# Fitting a Nanobody to a Rieske Domain

This site on a Rieske domain-containing protein mixes exposed leucine and isoleucine side chains with acidic loops and lysines. A binder must cover the oily groups while leaving the charged ones either in water or paired with suitable partners.

Target sequence: MWVKVLDSAPKEGTMVKVTADDKNLFVTMNNGTLYAAENRCPHEDIELTLGCLKGNRVKCSLHGYSFDLVTGDSSEEDVDNMLTYPVKQENNEIYIEV

Starting nanobody: QVQLQESGGGLVQAGGSLRLSCAASGTLSNVSMLGWYRQAPGKEREFVAAILRGGRLVYADSVKGRFTISRDNAKNTVYLQMNSLKPEDTAVYYCAVWDEEEDELVYIQYWGQGTQVTVSS

A model of the two together, with the target as the first chain:
């Protein structure tokens, strides 16, 4: 099910907190591409939006573990992957499939 | 807008202690996260300690049991008590604050200028 989460795309290089189907997610525009994921660092249960983007990964603000924006792949074998979600822009609005 | 100024750095012998202070130009009571980070020469900046909005304290594994983060809201100041210092703790230490913008949807990070800590063997 596609849920509208934003009226327009985030500015390049920003992470915007959103809620869809009672899930805490974020949307980001990184190098011209939209990504969406669960807004939770699997290691510390802290919002990933407190962190930063580095390359095509989001880096948690605390221990510095990072997660691939495409696959969710964690930088550490013992840390669970980030959950990613399909995202699209339609008529300027942003939708996430949940 | 928040301006941050660190102090309390210096040269200390291994096994010694230092207390860092970070004075803020605005209130710290409503920020989402307060923290200390450090950067050694030739390395990326790394996390040291933080206080989350709910009061939860988080430490890097390398400093647990040796460092204590605290704050004094009346003085708008964040502290880092560093005990049992090692040469590996040598770095510039930065204070940082995360505040919320645009209806709590986006965080803004404010950083201090840093204070040097040098631990000699």
């Amino acid at each position: 099910m596609w849920v509208k989460v934003l009226d327009s795309a985030p500015k390049e290089g920003t992470m915007v907190k959103v809620t869809a189907d009672d899930k805490n997610l974020f949307v980001t525009m990184n190098n011209g591409t939209l990504y969406a994921a669960e807004n939770r660092c699997p290691h510390e249960d802290i919002e990933l939006t407190l962190g930063c983007l580095k390359g095509n990964r989001v880096k948690c603000s605390l221990h510095g573990y990072s997660f691939d924006l495409v696959t969710g792949d964690s930088s550490e074998e013992d840390v669970d992957n980030m959950l990613t979600y399909p995202v699209k822009q339609e008529n300027n609005e942003i939708y996430i499939e949940v | 807008q928040v301006q941050l100024q660190e102090s309390g750095g210096g040269l200390v012998q291994a096994g010694g202690s230092l207390r860092l202070s970070c004075a803020a130009s605005g209130t710290l009571s409503n920020v989402s996260m307060l923290g200390w980070y450090r950067q050694a020469p030739g390395k990326e900046r790394e996390f040291v300690a933080a206080i989350l909005r709910g009061g939860r304290l988080v430490y890097a594994d390398s400093v647990k049991g040796r460092f204590t983060i605290s704050r004094d809201n009346a003085k708008n100041t964040v502290y880092l008590q560093m005990n049992s210092l090692k040469p590996e703790d040598t770095a510039v230490y930065y204070c940082a604050v995360w505040d919320e913008e645009e209806d709590e949807l986006v965080y803004i990070q404010y950083w201090g200028q840093g204070t040097q800590v040098t631990v000699s063997s």

All structures and binding changes here are computed predictions, not experimental observations. Numbering is sequential along each chain, and residues belong to the binder unless marked as the target's.

## Round 1

E104 grazes target K17, and Q109 grazes target L50 and G51. Does E104I+Q109E hurt or help binding?

Result: It is predicted to hurt, so the starting design remains the running best. No reliable pose emerges to explain why.

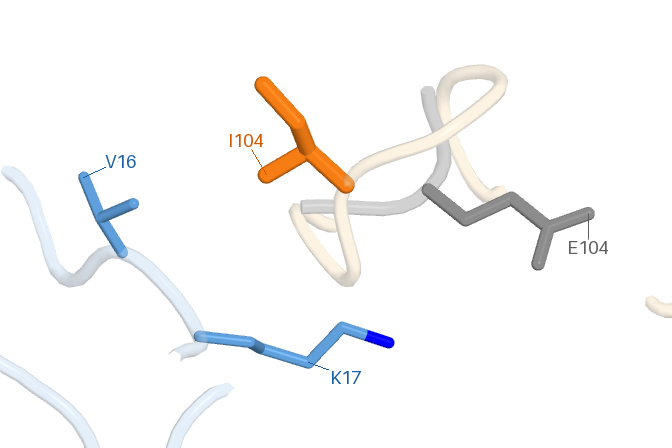
E104I, overlaid on the earlier pose near target V16 and K17, with the old side chain gray, the new one orange and target residues blue. The close-ups each come from a single predicted structure, whose polar contacts are dashed; a bond that most other predictions lack is treated as absent in the text.

## Round 2

S32 brushes target L50, while L52 rests against target I46. How does S32N+L52F change affinity?

Result: Predicted affinity stays about the same, and neither mutation is kept. N32 packs against target L50, and F52 reaches target I46 and L62, but the extra contact brings no evident gain.

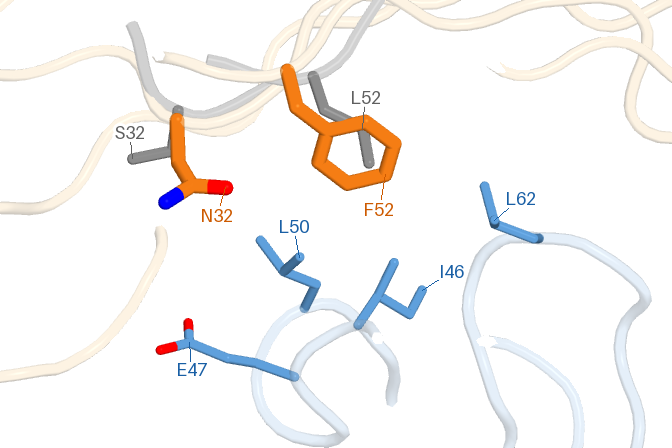
L52F and S32N with target I46, E47, L50 and L62.

## Round 3

V58 meets target L62, and L105 pairs backbones with target K17. Y107 hydrogen-bonds to target K17 and E47 and lies against target K17, T49 and L50. Does V58I+L105N+Y107F push affinity up or down?

Result: Down, in the prediction. The pose is uncertain; losing the tyrosine hydroxyl is a plausible cause, though this round cannot isolate it.

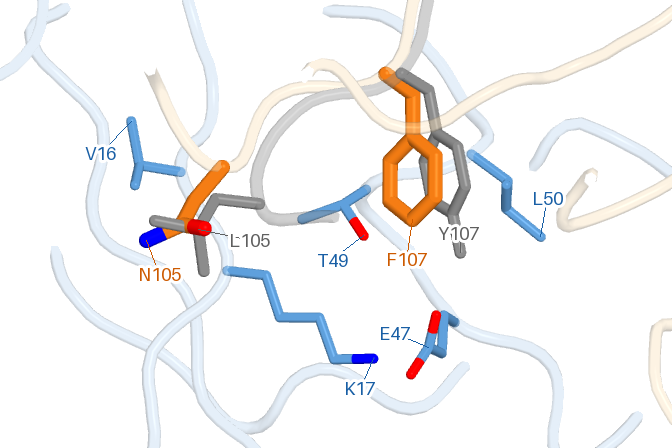
Y107F and L105N with target V16, K17, E47, T49 and L50.

## Round 4

In CDR3, W98 covers target L50 and hydrogen-bonds to its backbone, while L105 bonds to the backbone of target K17. Does W98A+L105P make the binder stick better?

Result: No, modelled binding worsens, with no dependable pose. Alanine removes the indole ring and proline lacks a backbone NH, so either could be responsible.

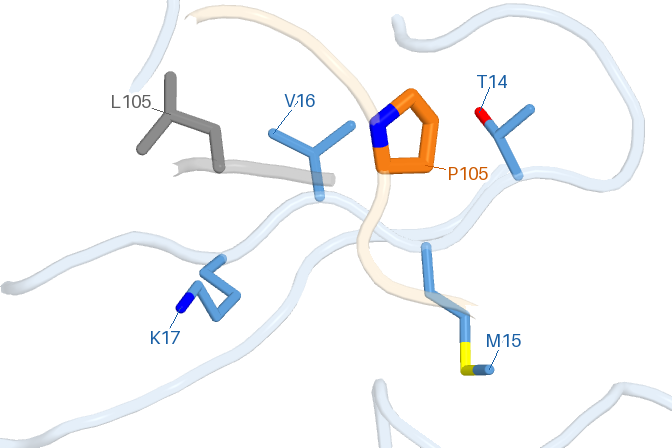
L105P, overlaid on the earlier pose beside target M15, V16 and K17.

## Round 5

M33 in CDR1 sits against target L62. True or false: M33S changes binding very little.

Result: False; predicted binding deteriorates. The new contacts are unclear, but small, polar serine probably cannot replace methionine's hydrophobic reach.

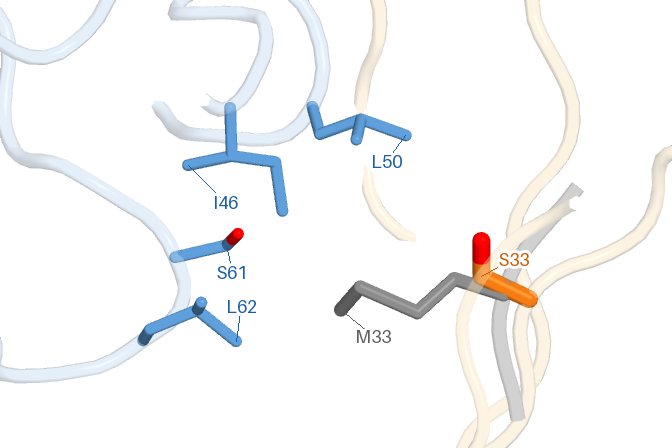
M33S, overlaid on the earlier pose near target I46, L50, S61 and L62.

## Round 6

W98 offers target L50 both a broad ring and a hydrogen bond. Say whether W98F hurts or helps binding.

Result: It hurts computed binding. Although the variant cannot be placed reliably, an aromatic ring alone seems insufficient: phenylalanine is smaller and has no ring NH to donate.

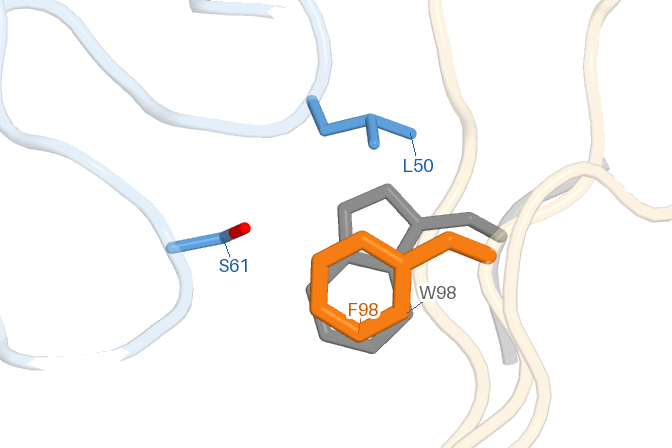
W98F with target L50 and S61.

## Round 7

R56 in CDR2 forms a salt bridge with target E44 and bonds to its backbone, while W98 holds target L50. How does R56N+W98F change affinity?

Result: The prediction lowers it and leaves the pose unsettled. W98F is already unfavorable alone, so the effect of removing arginine's charge remains unknown.

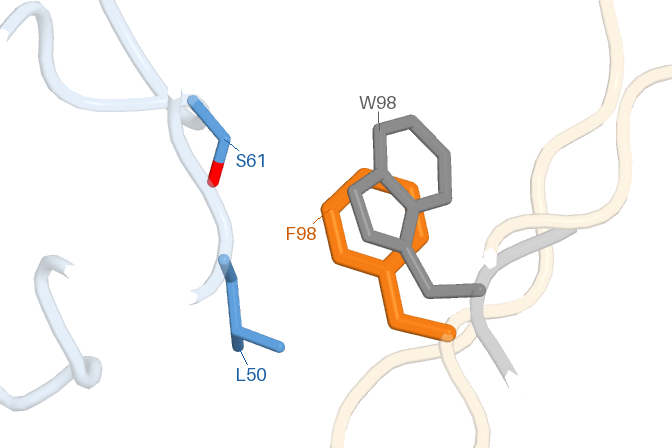
W98F beside target L50 and S61.

## Round 8

V58 touches target L62, L105 pairs with target K17, and Y107 spans target K17, E47, T49 and L50. Would you expect V58D+L105M+Y107M to move affinity up or down?

Result: Down, by the calculation, with no trustworthy pose. Methionine lacks tyrosine's ring and hydroxyl, and aspartate may repel target E44; either could contribute.

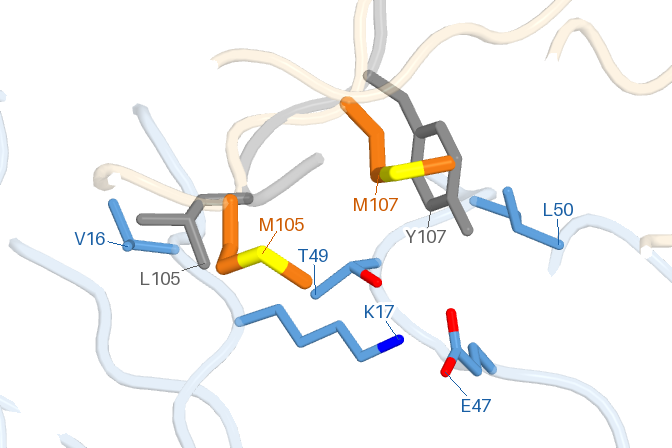
Y107M and L105M with target V16, K17, E47, T49 and L50.

## Round 9

L105 in CDR3 shares a backbone hydrogen bond with target K17. Does L105N make the binder stick better?

Result: Yes, predicted binding improves, and this becomes the running best. N105 keeps the backbone bond and also packs against target K17. A polar amide may suit the lysine's surroundings better than leucine does, which suggests that the loss in round 3 comes from the accompanying mutations.

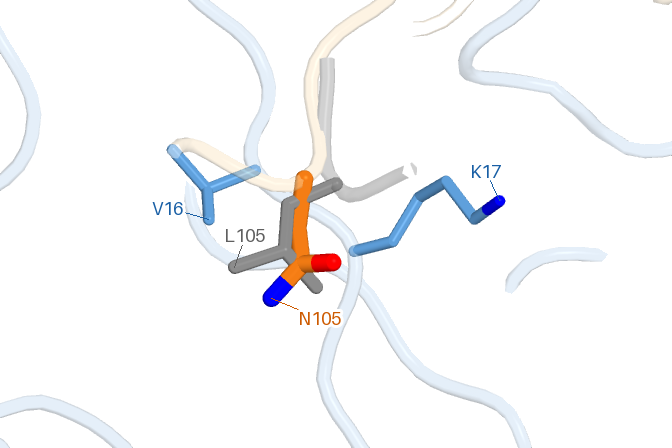
L105N with target V16 and K17.

## Round 10

V58 contacts target L62, Y59 skims target H63, and N105 engages target K17. True or false: compared with the running best, V58I+Y59R+N105L changes binding very little.

Result: False; modelled binding weakens, and the geometry is uncertain. Undoing L105N probably contributes, but the roles of the CDR2 mutations cannot be separated.

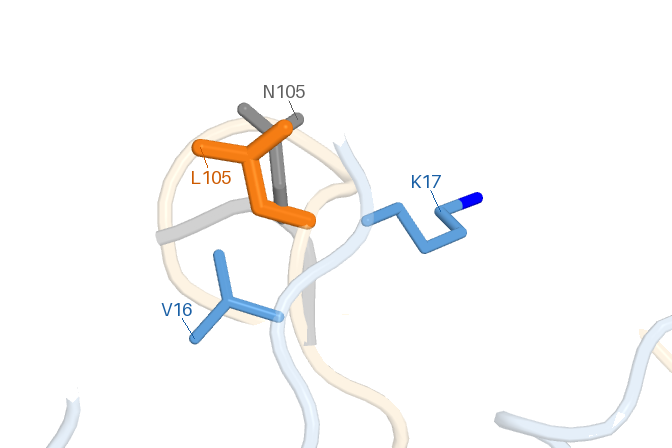
N105L with target V16 and K17.

## Round 11

M33 meets target L62, E104 now grazes target V16, and Y107 lies across target K17, E47, T49 and L50. Does M33L+E104G+Y107R hurt or help binding?

Result: It hurts greatly in the prediction. Without a credible pose, one possible explanation is that arginine replaces an aromatic contact with positive charge beside target K17.

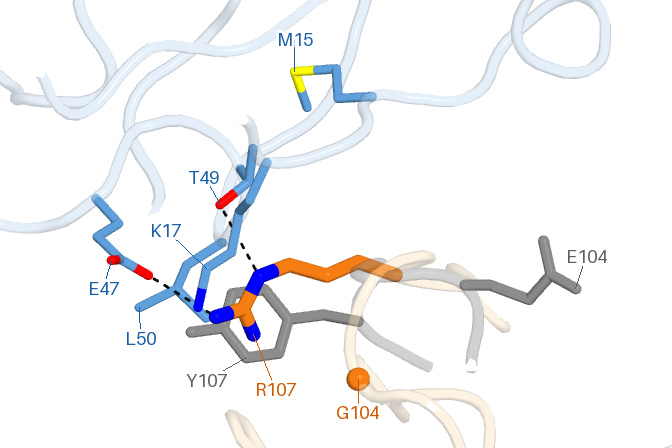
Y107R and E104G with target M15, K17, E47, T49 and L50.

## Round 12

R53 has no lasting target contact, E104 brushes target V16, and Q109 brushes target L50 and G51. How does R53S+E104R+Q109K change affinity?

Result: Predicted affinity falls sharply, and no clear pose emerges. The sparse original contacts do not explain this, although a more positive CDR3 might repel target K17.

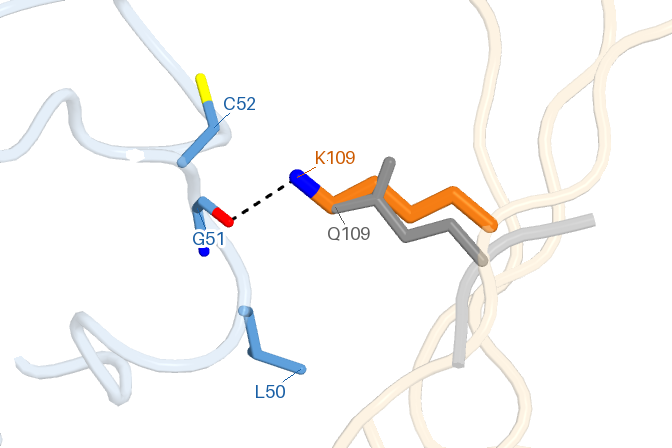
Q109K with target L50, G51 and C52.

## Round 13

E104 makes only glancing contact with target V16. Does E104F push affinity up or down?

Result: Down, as modelled. The new contacts are unresolved; perhaps this peripheral position suits a water-loving acid better than an oily ring.

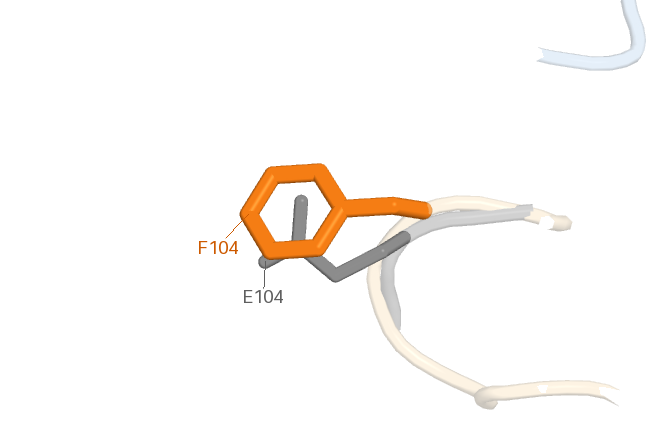
E104F, with no target residue close enough to draw.

## Round 14

S29 and G54 make no steady contact, while V58 leans on target L62. Does S29T+G54D+V58H make the binder stick better?

Result: Yes, computed binding improves, and all three mutations are carried forward. H58 still meets target L62 and adds packing and a hydrogen bond with target E44. Meanwhile, R56 transfers its salt bridge and backbone-directed bond from target E44 to target D45. Histidine's polar ring plausibly suits this boundary between oily and acidic surfaces, but its contribution is not isolated.

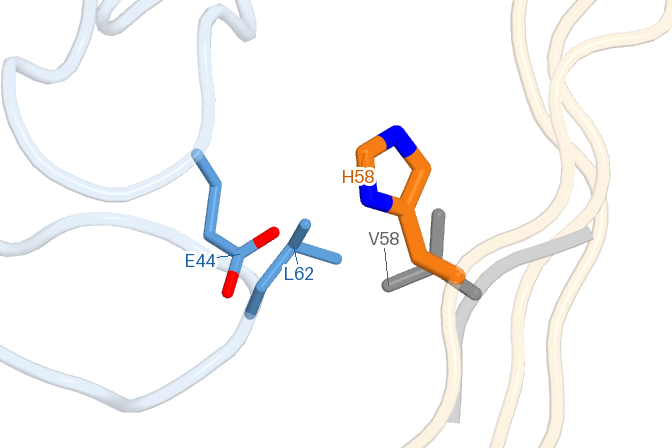
V58H with target E44 and L62.

## Round 15

A50 just reaches target L62, and H58 bridges target E44 and L62. True or false: A50Q+H58N changes binding very little.

Result: False; predicted binding deteriorates severely. The pose is unreliable, but glutamine may crowd target L62, and asparagine may not reproduce histidine's contacts.

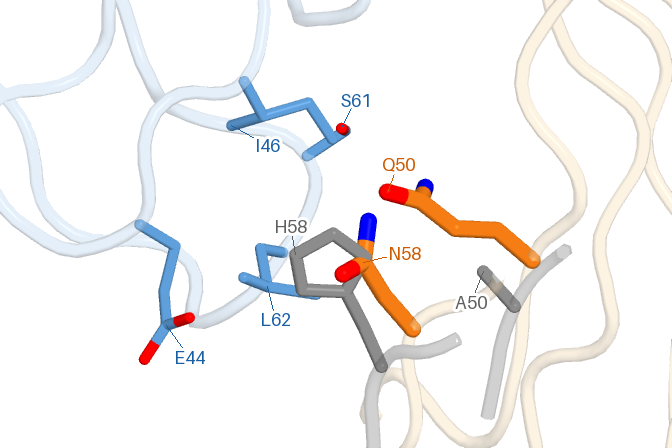
H58N and A50Q with target E44, I46, S61 and L62.

## Round 16

Neither L34 in CDR1 nor D99 in CDR3 consistently touches the target. Say whether L34S+D99E hurts or helps binding.

Result: It is predicted to help, and both mutations join the running best. Neither new residue makes steady contact, so the contacts leave this gain unexplained.

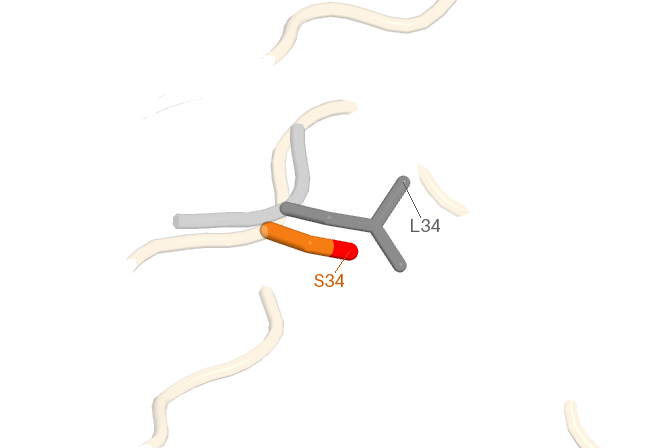
L34S, with no target residue near enough to show.

## Round 17

E100 forms a salt bridge with target K17, N105 bonds to that lysine's backbone, and Y107 hydrogen-bonds to target K17 and E47. How does E100L+N105D+Y107F change affinity?

Result: Computed affinity drops steeply, with no convincing pose. Removing both the E100 charge and the Y107 hydroxyl probably dismantles the polar network around target K17.

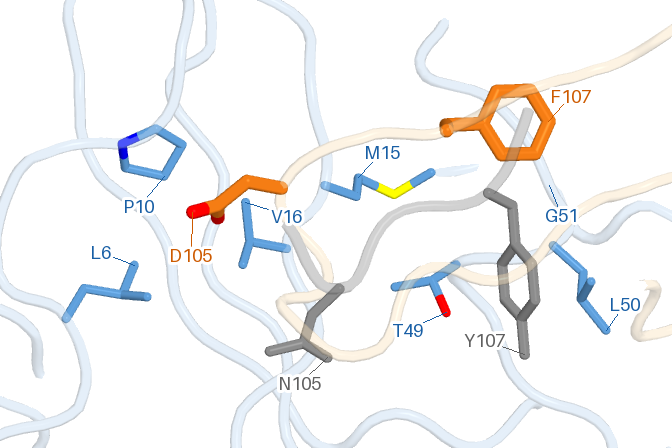
Y107F and N105D, overlaid on the earlier pose near target M15, V16, T49 and L50.

## Round 18

In the running best, neither S32 nor E101 keeps contact with the target. Does S32A+E101D push affinity up or down?

Result: Up, in the prediction, and both mutations are kept. A32 lightly touches target L50, while D101 has no steady partner. A methyl group may suit the leucine, but so slight a contact hardly explains the gain.

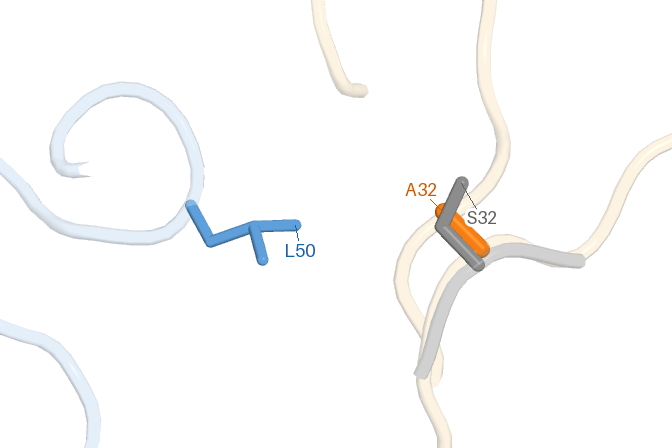
S32A with target L50.

## What the target wants

The overall best design comes from round 18. It carries S29T+S32A+L34S+G54D+V58H+D99E+E101D+L105N and is predicted to bind far better than the start.

Final sequence: QVQLQESGGGLVQAGGSLRLSCAASGTLTNVAMSGWYRQAPGKEREFVAAILRDGRLHYADSVKGRFTISRDNAKNTVYLQMNSLKPEDTAVYYCAVWEEDEDENVYIQYWGQGTQVTVSS

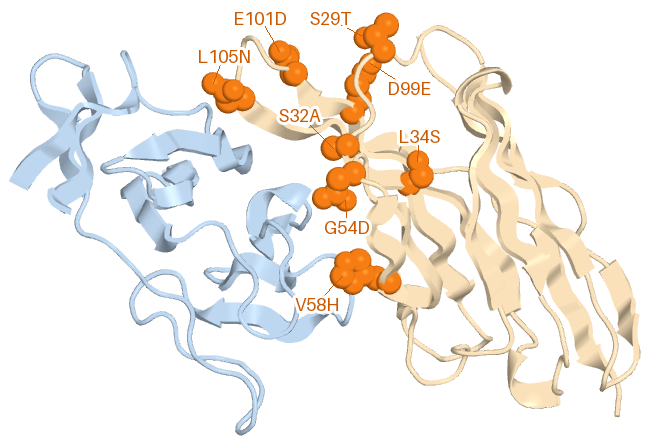
The final complex, with the target pale blue, the binder pale orange and side chains that differ from the start as orange spheres.

The predictions favor hydrophobic cover for target I46, L50 and L62, supplied by M33, F47 and W98, whose indole also bonds to the target backbone. Around target K17 they favor polar partners: acidic E100, the amide N105, and Y107 with both ring and hydroxyl. At the acidic loop, the favored design pairs H58 with target E44 and R56 with the backbone of target D45. Y37 and Q109 bond to the backbones of target S61 and G51, respectively, and V106 rests on target V16, though none is tested alone.

The predictions most directly disfavor serine at 33, phenylalanine at 98 and phenylalanine at 104. Combined mutations also suggest avoiding replacement of Y107, a bulkier residue at 50 and added positive charge in CDR3.